# Designing a minibinder against a Bacillaceae DUF3887 protein

The target is a protein from Bacillaceae that contains DUF3887, a domain of unknown function; the sequence used here may be just one domain of it.

Target sequence: MLLLLLSACGGTKVDEETSEKMIQQAEGVVQLLNDQQYEELVETFDSTLKKELTEERLKEIEPILEESGDLEKFEKSSVEEKDGHYIVVLVAKHANDQRIFTVTINKSNQVSGLFVK

The site centres on a target β-strand, with helices on one side and the face of a sheet on the other. The binder, a 94-residue miniprotein, pairs its strand 5 with that strand and lays its helix 2 across the sheet.

Starting binder sequence: MFSEEQKEIIEAIEEFLRSLGLTKSLKKKINPNNYDYESEDFRLRYRKFDDGSQTAFFSLFSDKDFFFFFSFKNKEAFIDMLRFVQRLIREENQ

Co-folded model of the target and the binder:
């Protein structure tokens, strides 16, 4: 069910090599987020996203993310390309909950979006 | 004073909120480059910067919080993102 929602972005399929690279990159971004390495995390953002998602803002959402407990593994992933961006969806198992992270990555390998459910 | 593009973005935001039932006690502040919407159930902020780049922030206050931060350069990307999020949230509530 959630996988069908994740595939409903209207994007196109990405070749396997590119998908693996984008998944690894997105997993790294989520690991930085969950490990609270905010300075390093912000360095992955495009310049526009840096204006909105600052270290201060990341600290404000930290308690929300901590409720799920430690990140344990990524259970499922998908990659689509739309409007010049890669859209990577990761289903993550945490100690207390399941989270869905969506990381959008531009063609310069910078993060342009972060969605957390 | 608002361009057609700005009107389309505003309507897309307001349709997004209506589709999620987020209209009760809604407060909004709409300026040419800054659209702020909030209630005790959510917050949504849209910004357009002088270089034409745009950001959006949304946070839904529920038992299991949902939020996003997104940068984009055109309205189609924003509208597509809102539709994606709308489907994701609505399917969870069913």
């Amino acid at each position: 069910m959630l996988l069908l929602l994740l595939s409903a972005c209207g994007g196109t399929k990405v070749d396997e090599e590119t998908s693996e690279k984008m998944i690894q990159q997105a997993e790294g971004v989520v690991q930085l987020l969950n490990d609270q390495q905010y300075e390093e995390l912000v360095e992955t953002f495009d310049s526009t996203l840096k204006k909105e998602l600052t270290e201060e803002r990341l600290k404000e959402i930290e308690p929300i993310l901590e409720e799920s407990g430690d990140l344990e593994k990524f259970e499922k992933s998908s990659v689509e390309e739309k409007d010049g961006h890669y859209i990577v969806v990761l289903v993550a198992k945490h100690a207390n909950d399941q989270r869905i992270f969506t990381v959008t990555i531009n063609k310069s390998n910078q993060v342009s979006g972060l969605f957390v459910k | 004073m608002f361009s057609e593009e700005q009107k389309e973005i505003i309507e897309a935001i307001e349709e997004f909120l209506r589709s999620l039932g987020l209209t009760k006690s809604l407060k909004k502040k709409i300026n040419p480059n800054n659209y702020d919407y909030e209630s005790e159930d959510f917050r949504l902020r849209y910004r357009k910067f002088d270089d034409g780049s745009q950001t959006a922030f949304f946070s839904l206050f529920s038992d299991k919080d949902f939020f996003f931060f997104f940068s984009f350069k055109n309205k189609e990307a924003f509208i597509d993102m809102l539709r994606f999020v709308q489907r994701l949230i609505r399917e969870e509530n069913q």

All structures and binding changes here come from computation, and none has been observed experimentally. Each design is built from, and compared with, the best one so far, called the working design. Residues belong to the binder unless marked as the target's.

## Strand 5 and its neighbours

Design 1 combines R45E, F70L and E92I. R45 on strand 3 forms a salt bridge with target E52, F70 on strand 5 rests on target F115, and E92 in the tail pairs with target K117. The design comes out behind in the prediction. E45 finds target R57 but sits near the like charge of target E52, L70 only grazes the target, and I92 touches target K117 without a salt bridge. Looser packing and lost charge pairing could both contribute.

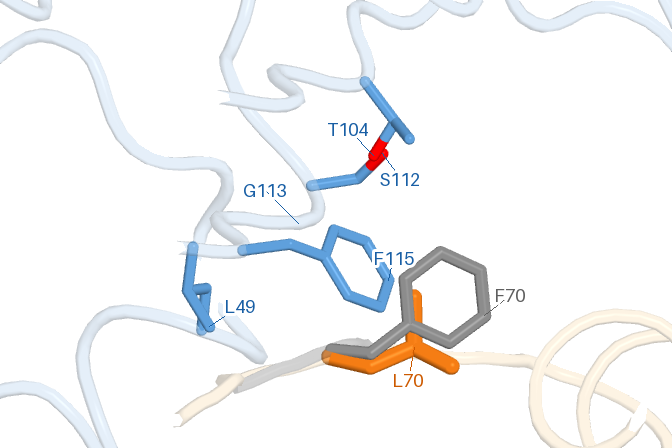
F70L near target L49, G113 and F115, with the old side chain gray, the new one orange and target residues blue. Throughout, dashed lines are the polar contacts of just the one model drawn; the discussion ignores those that don't recur across predictions.

Design 2 makes F66V and F69Y on strand 5. F66 touches target V116 and K117, while F69 lies against target L53, R57 and I61. Predicted affinity rises, and this becomes the working design. V66 contacts target F115 and K117; Y69 keeps its backbone hydrogen bond to target L114 and reaches target E52. Valine favors strands, and a tyrosine hydroxyl may suit the charged rim of a hydrophobic patch, but neither mutation is tested alone.

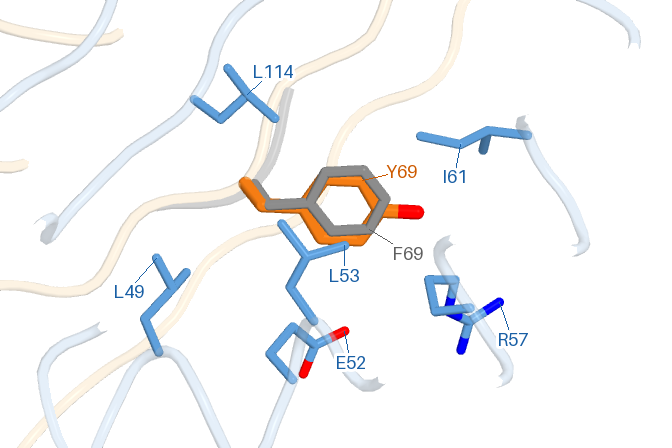
F69Y among target E52, L53, R57, I61 and L114.

Design 3 carries only F72L, further along strand 5, where the phenylalanine makes no lasting contact with the target. The modelled interface deteriorates sharply. L72 now touches target H85, which does not explain the loss; perhaps the ring supports the binder's own fold.

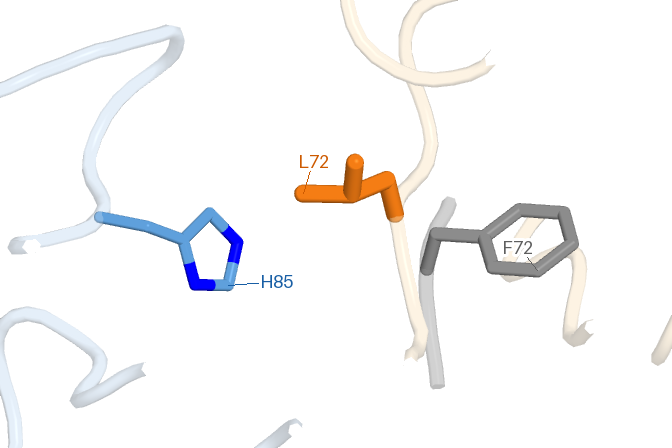
F72L beside target H85.

## The loop before strand 5 and the surrounding surface

Design 4 introduces F49Y, D65E and R87K. F49 on strand 3 contacts target T48 and K51, loop residue D65 touches target I64 and hydrogen-bonds through its backbone to target R99, and R87 on helix 2 has no regular partner. By the model, this design is less likely to bind. Y49 adds a hydrogen bond to target E52 and K87 stays unengaged, but E65 loses the bond to target R99. The longer side chain may disturb the loop.

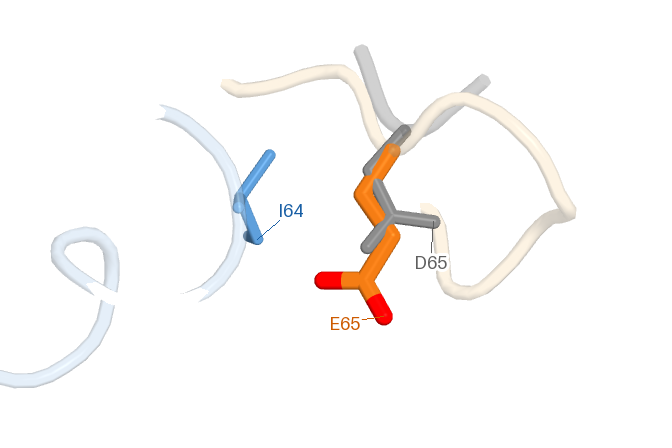
D65E beside target I64.

Design 5 brings together K64T, F70S and E92V. K64 in the loop forms a salt bridge with target D97, hydrogen-bonds to the backbone of target Q98 and touches target R99. F70 covers target G113 and F115, and E92 pairs with target K117. Predicted affinity falls. T64 and V92 touch target K117 without a charge to offer, and S70 trades ring packing for a hydrogen bond to the backbone of target S112. That bond probably cannot repay the lost packing and salt bridges.

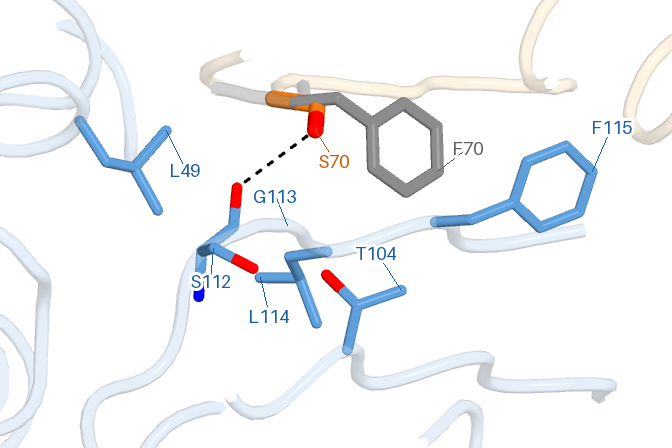
F70S near target S112, G113 and F115.

Design 6 makes F68R on strand 5, with M81G and V85Q on helix 2. F68 and V85 both lean on target F115, while M81 brushes target T104. The combination is predicted to be deleterious. R68 and Q85 still reach target F115, and G81 has no stable contact. Polar groups are likely poorer company for an aromatic ring here, and glycine may also weaken the helix.

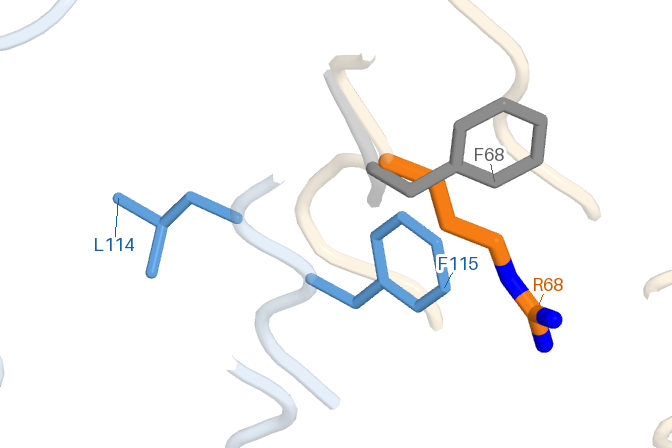
F68R beside target L114 and F115.

Design 7 contains K64G, F70A and R87K. K64 engages target D97, Q98 and R99, F70 lies over target G113 and F115, and R87 has no consistent partner. It comes out far behind in the prediction. G64 offers only a backbone hydrogen bond to target R99, A70 no longer reaches target F115, and K87 remains free. Removing so much side chain from the loop and strand plausibly does the damage, though the shares are unknown.

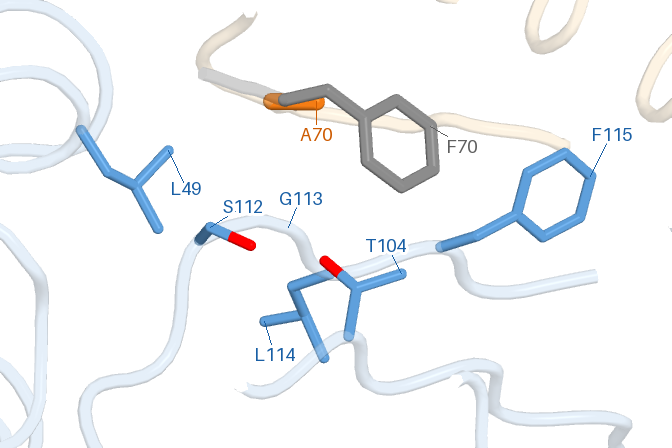
F70A near target L49, S112, G113 and F115.

Design 8 makes F49Q, V66I and E91Q. F49 rests on target T48 and K51, V66 on target F115 and K117, and E91 in the tail skims the target's N-terminus. Predicted affinity drops steeply. Q49 exchanges its packing for a hydrogen bond to target E52, I66 keeps the same partners, and Q91 settles against target L5. Losing the ring at 49 is a candidate cause, but the contacts hardly account for so large a drop.

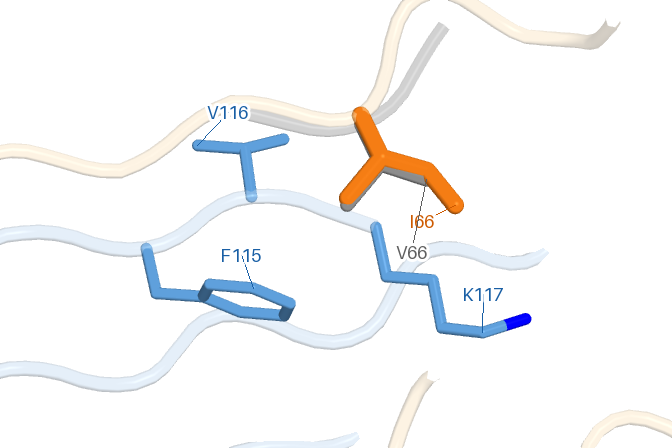
V66I beside target F115, V116 and K117.

## The two ends of the strand pairing

Design 9 tests S71E alone. S71 hydrogen-bonds to target D46, nestles against target T48 and L49, and pairs with the backbone of target S112. The design is far less likely to bind, by the model, and no reliable bound arrangement emerges. Glutamate is probably too large for this niche and would bring its negative charge close to target D46.

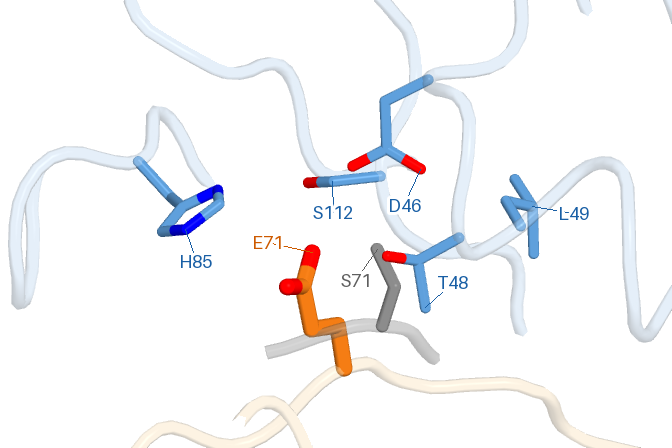
S71E with target D46, T48, L49 and S112.

Design 10 carries D65W, replacing the aspartate that touches target I64 and bonds through its backbone to target R99. The mutation is predicted to be strongly deleterious. W65 still touches target I64, but the hydrogen bond disappears, as it does with glutamate. This suggests that the short aspartate supports a loop shape that larger residues do not.

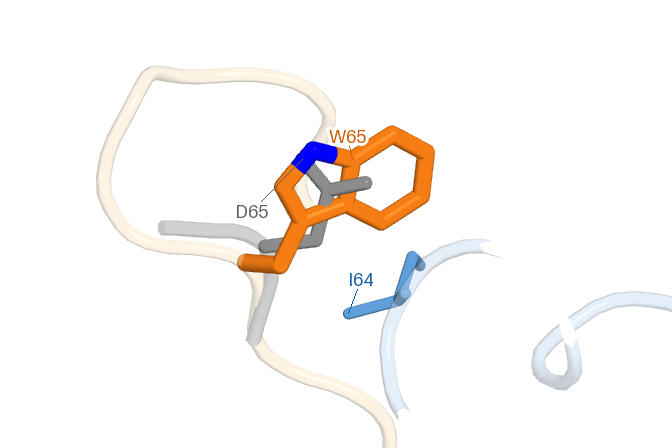
D65W beside target I64.

Design 11 combines F67N, S71H and D80N. F67 sits against target I61, L65 and V116, S71 bonds to target D46 and S112, and D80 on helix 2 forms a salt bridge with target K82. The modelled interface deteriorates severely, leaving the binder's placement too uncertain to read contacts. Asparagine would fill the hydrophobic patch poorly, histidine may crowd the serine niche, and N80 cannot form a salt bridge; any of these could matter.

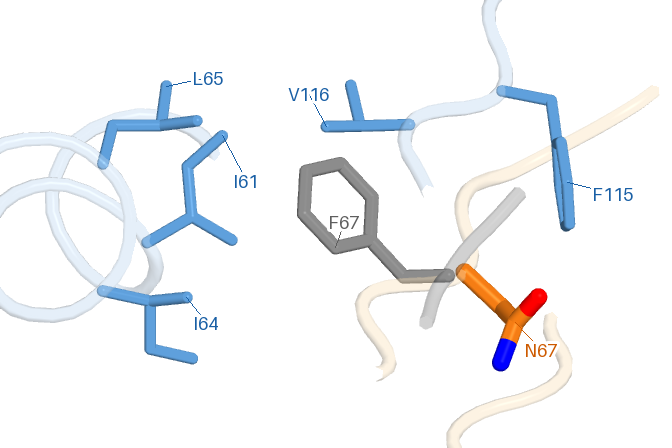
F67N with target I61, I64, L65 and V116.

## Helix 2, the tail and the flanking contacts

Design 12 makes E91R, where the glutamate lightly brushes target M1, L4 and L5. Predicted affinity falls. R91 only grazes target L5, and such faint contacts leave the result unexplained.

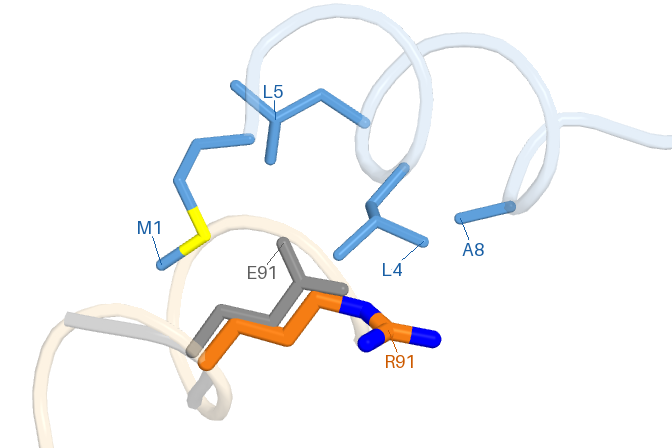
E91R near target M1, L4, L5 and A8.

Design 13 makes E76K on helix 2, where the glutamate just reaches target D83. It comes out ahead in the prediction and becomes the working design. K76 forms a salt bridge with target D83, and D80 now touches that aspartate too. Turning a like-charge encounter into an attraction apparently outweighs the nearness of target K82.

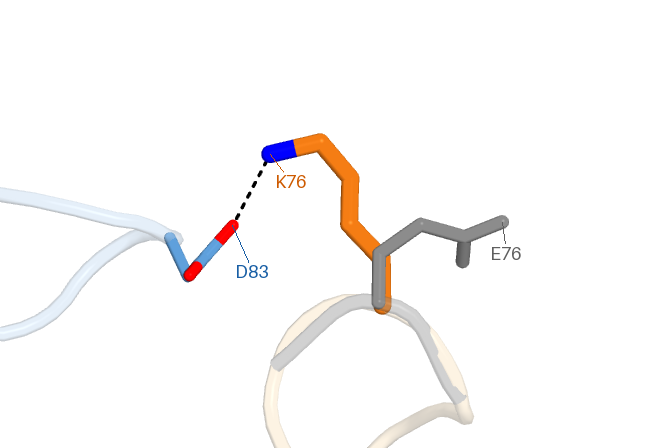
E76K beside target D83.

Design 14 combines F57R and S59R on strand 4 with L88E on helix 2. F57 lies against target E52, S59 has no fixed partner, and L88 touches target F115 while its backbone bonds to target K117. The modelled interface improves, and the working design takes on all three mutations. Binder R57 forms a salt bridge with target E52 despite the nearby target R57, and R59 reaches target I64. E88 keeps the leucine's contacts and adds a salt bridge with target K117. Long charged side chains may suit these edges because they can both pack and pair, though the credit cannot be divided.

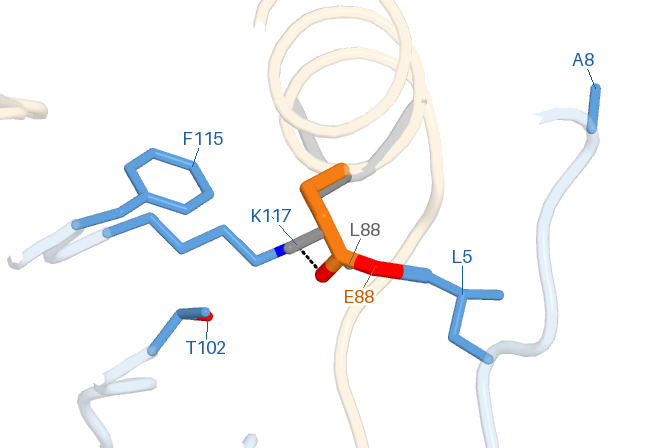
L88E among target L5, F115 and K117.

Design 15 carries N93Q, at a tail position that stays clear of the target. The mutation is predicted to be neutral and is not kept. Q93 is equally unengaged, as one might expect of a similar side chain outside the interface.

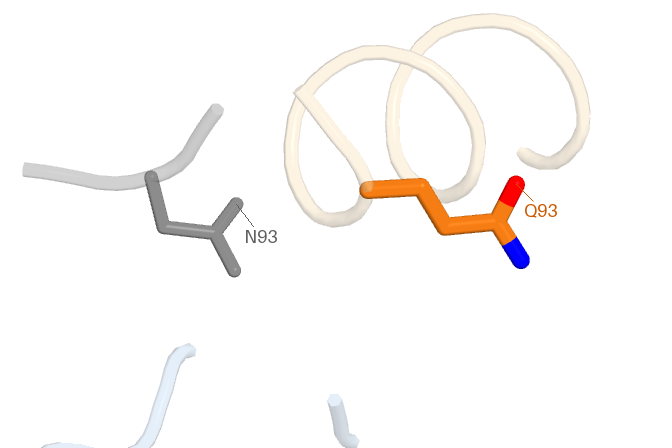
N93Q, with the old binder laid onto the new pose and no target residue close enough to draw.

Design 16 tests A77L on helix 2, where the alanine sits against target D83. Predicted affinity falls sharply. L77 touches target D83 and H85, while on distant strand 4, T55 loses its hydrogen bond to target E52. The extra bulk may shift the whole binder, so an added contact need not be a benefit.

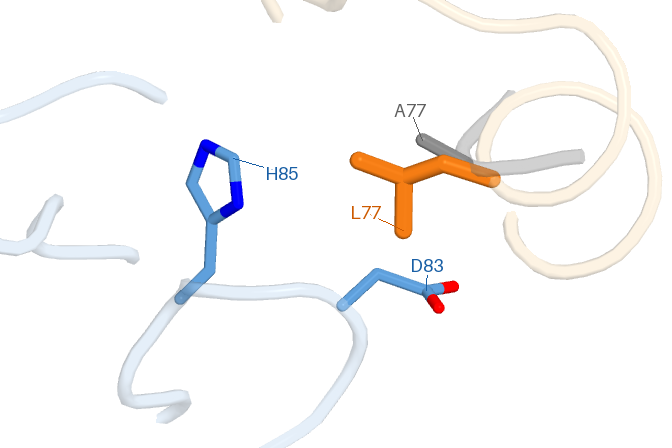
A77L beside target D83 and H85.

Design 17 pairs K64G with R87K. K64 engages target D97, Q98 and R99, while R87 merely skims target A8. The design comes out far behind in the prediction. G64 only brushes target R99, and K87 has no lasting contact. Since arginine 87 does little at the interface, the lost lysine interactions and a floppier loop are the likelier causes, although K64G is never tested alone.

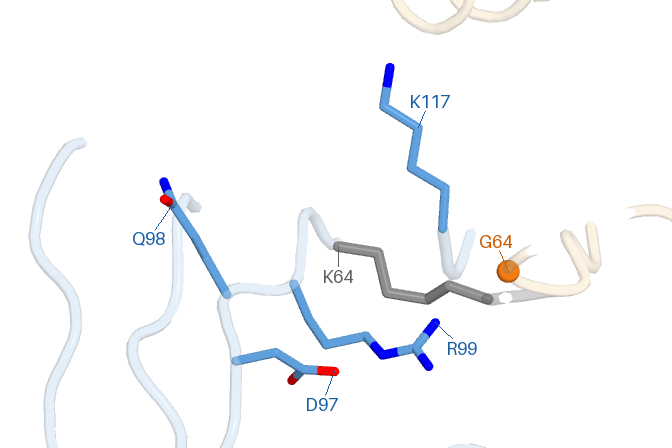
K64G near target D97, Q98 and R99.

## The whole interface

The best design overall is design 14, which carries F57R, S59R, F66V, F69Y, E76K and L88E. It is far ahead of the start in the prediction, and its interface is modelled with confidence.

Final binder sequence: MFSEEQKEIIEAIEEFLRSLGLTKSLKKKINPNNYDYESEDFRLRYRKFDDGSQTARFRLFSDKDVFFYFSFKNKKAFIDMLRFVQREIREENQ

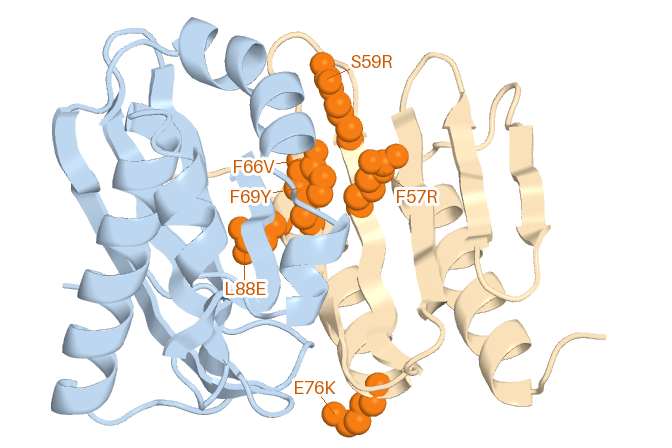
The final complex, with the target pale blue, the binder pale orange and side chains that differ from the start as orange spheres.

The predictions favor a binder strand whose positions 67, 69 and 71 pair with the backbone of target V116, L114 and S112. On the helical side, F67 and Y69 cover the hydrophobic patch around target L53 and I61, and a small serine at 71 bonds to target D46. On the sheet side, V66, F68, F70, F84 and V85 surround target F115. Support for many of these choices comes from combined mutations, so their individual weights are uncertain.

Around this core, the predictions favor complementary charges: K76 for target D83, which has the most direct support, along with K64 for target D97, R57 for target E52, D80 for target K82 and E88 for target K117. They argue against enlarging D65, S71 or A77, against putting small or polar residues in place of the core aromatics, and against assuming that a residue with little target contact, such as F72 or E91, is free to change.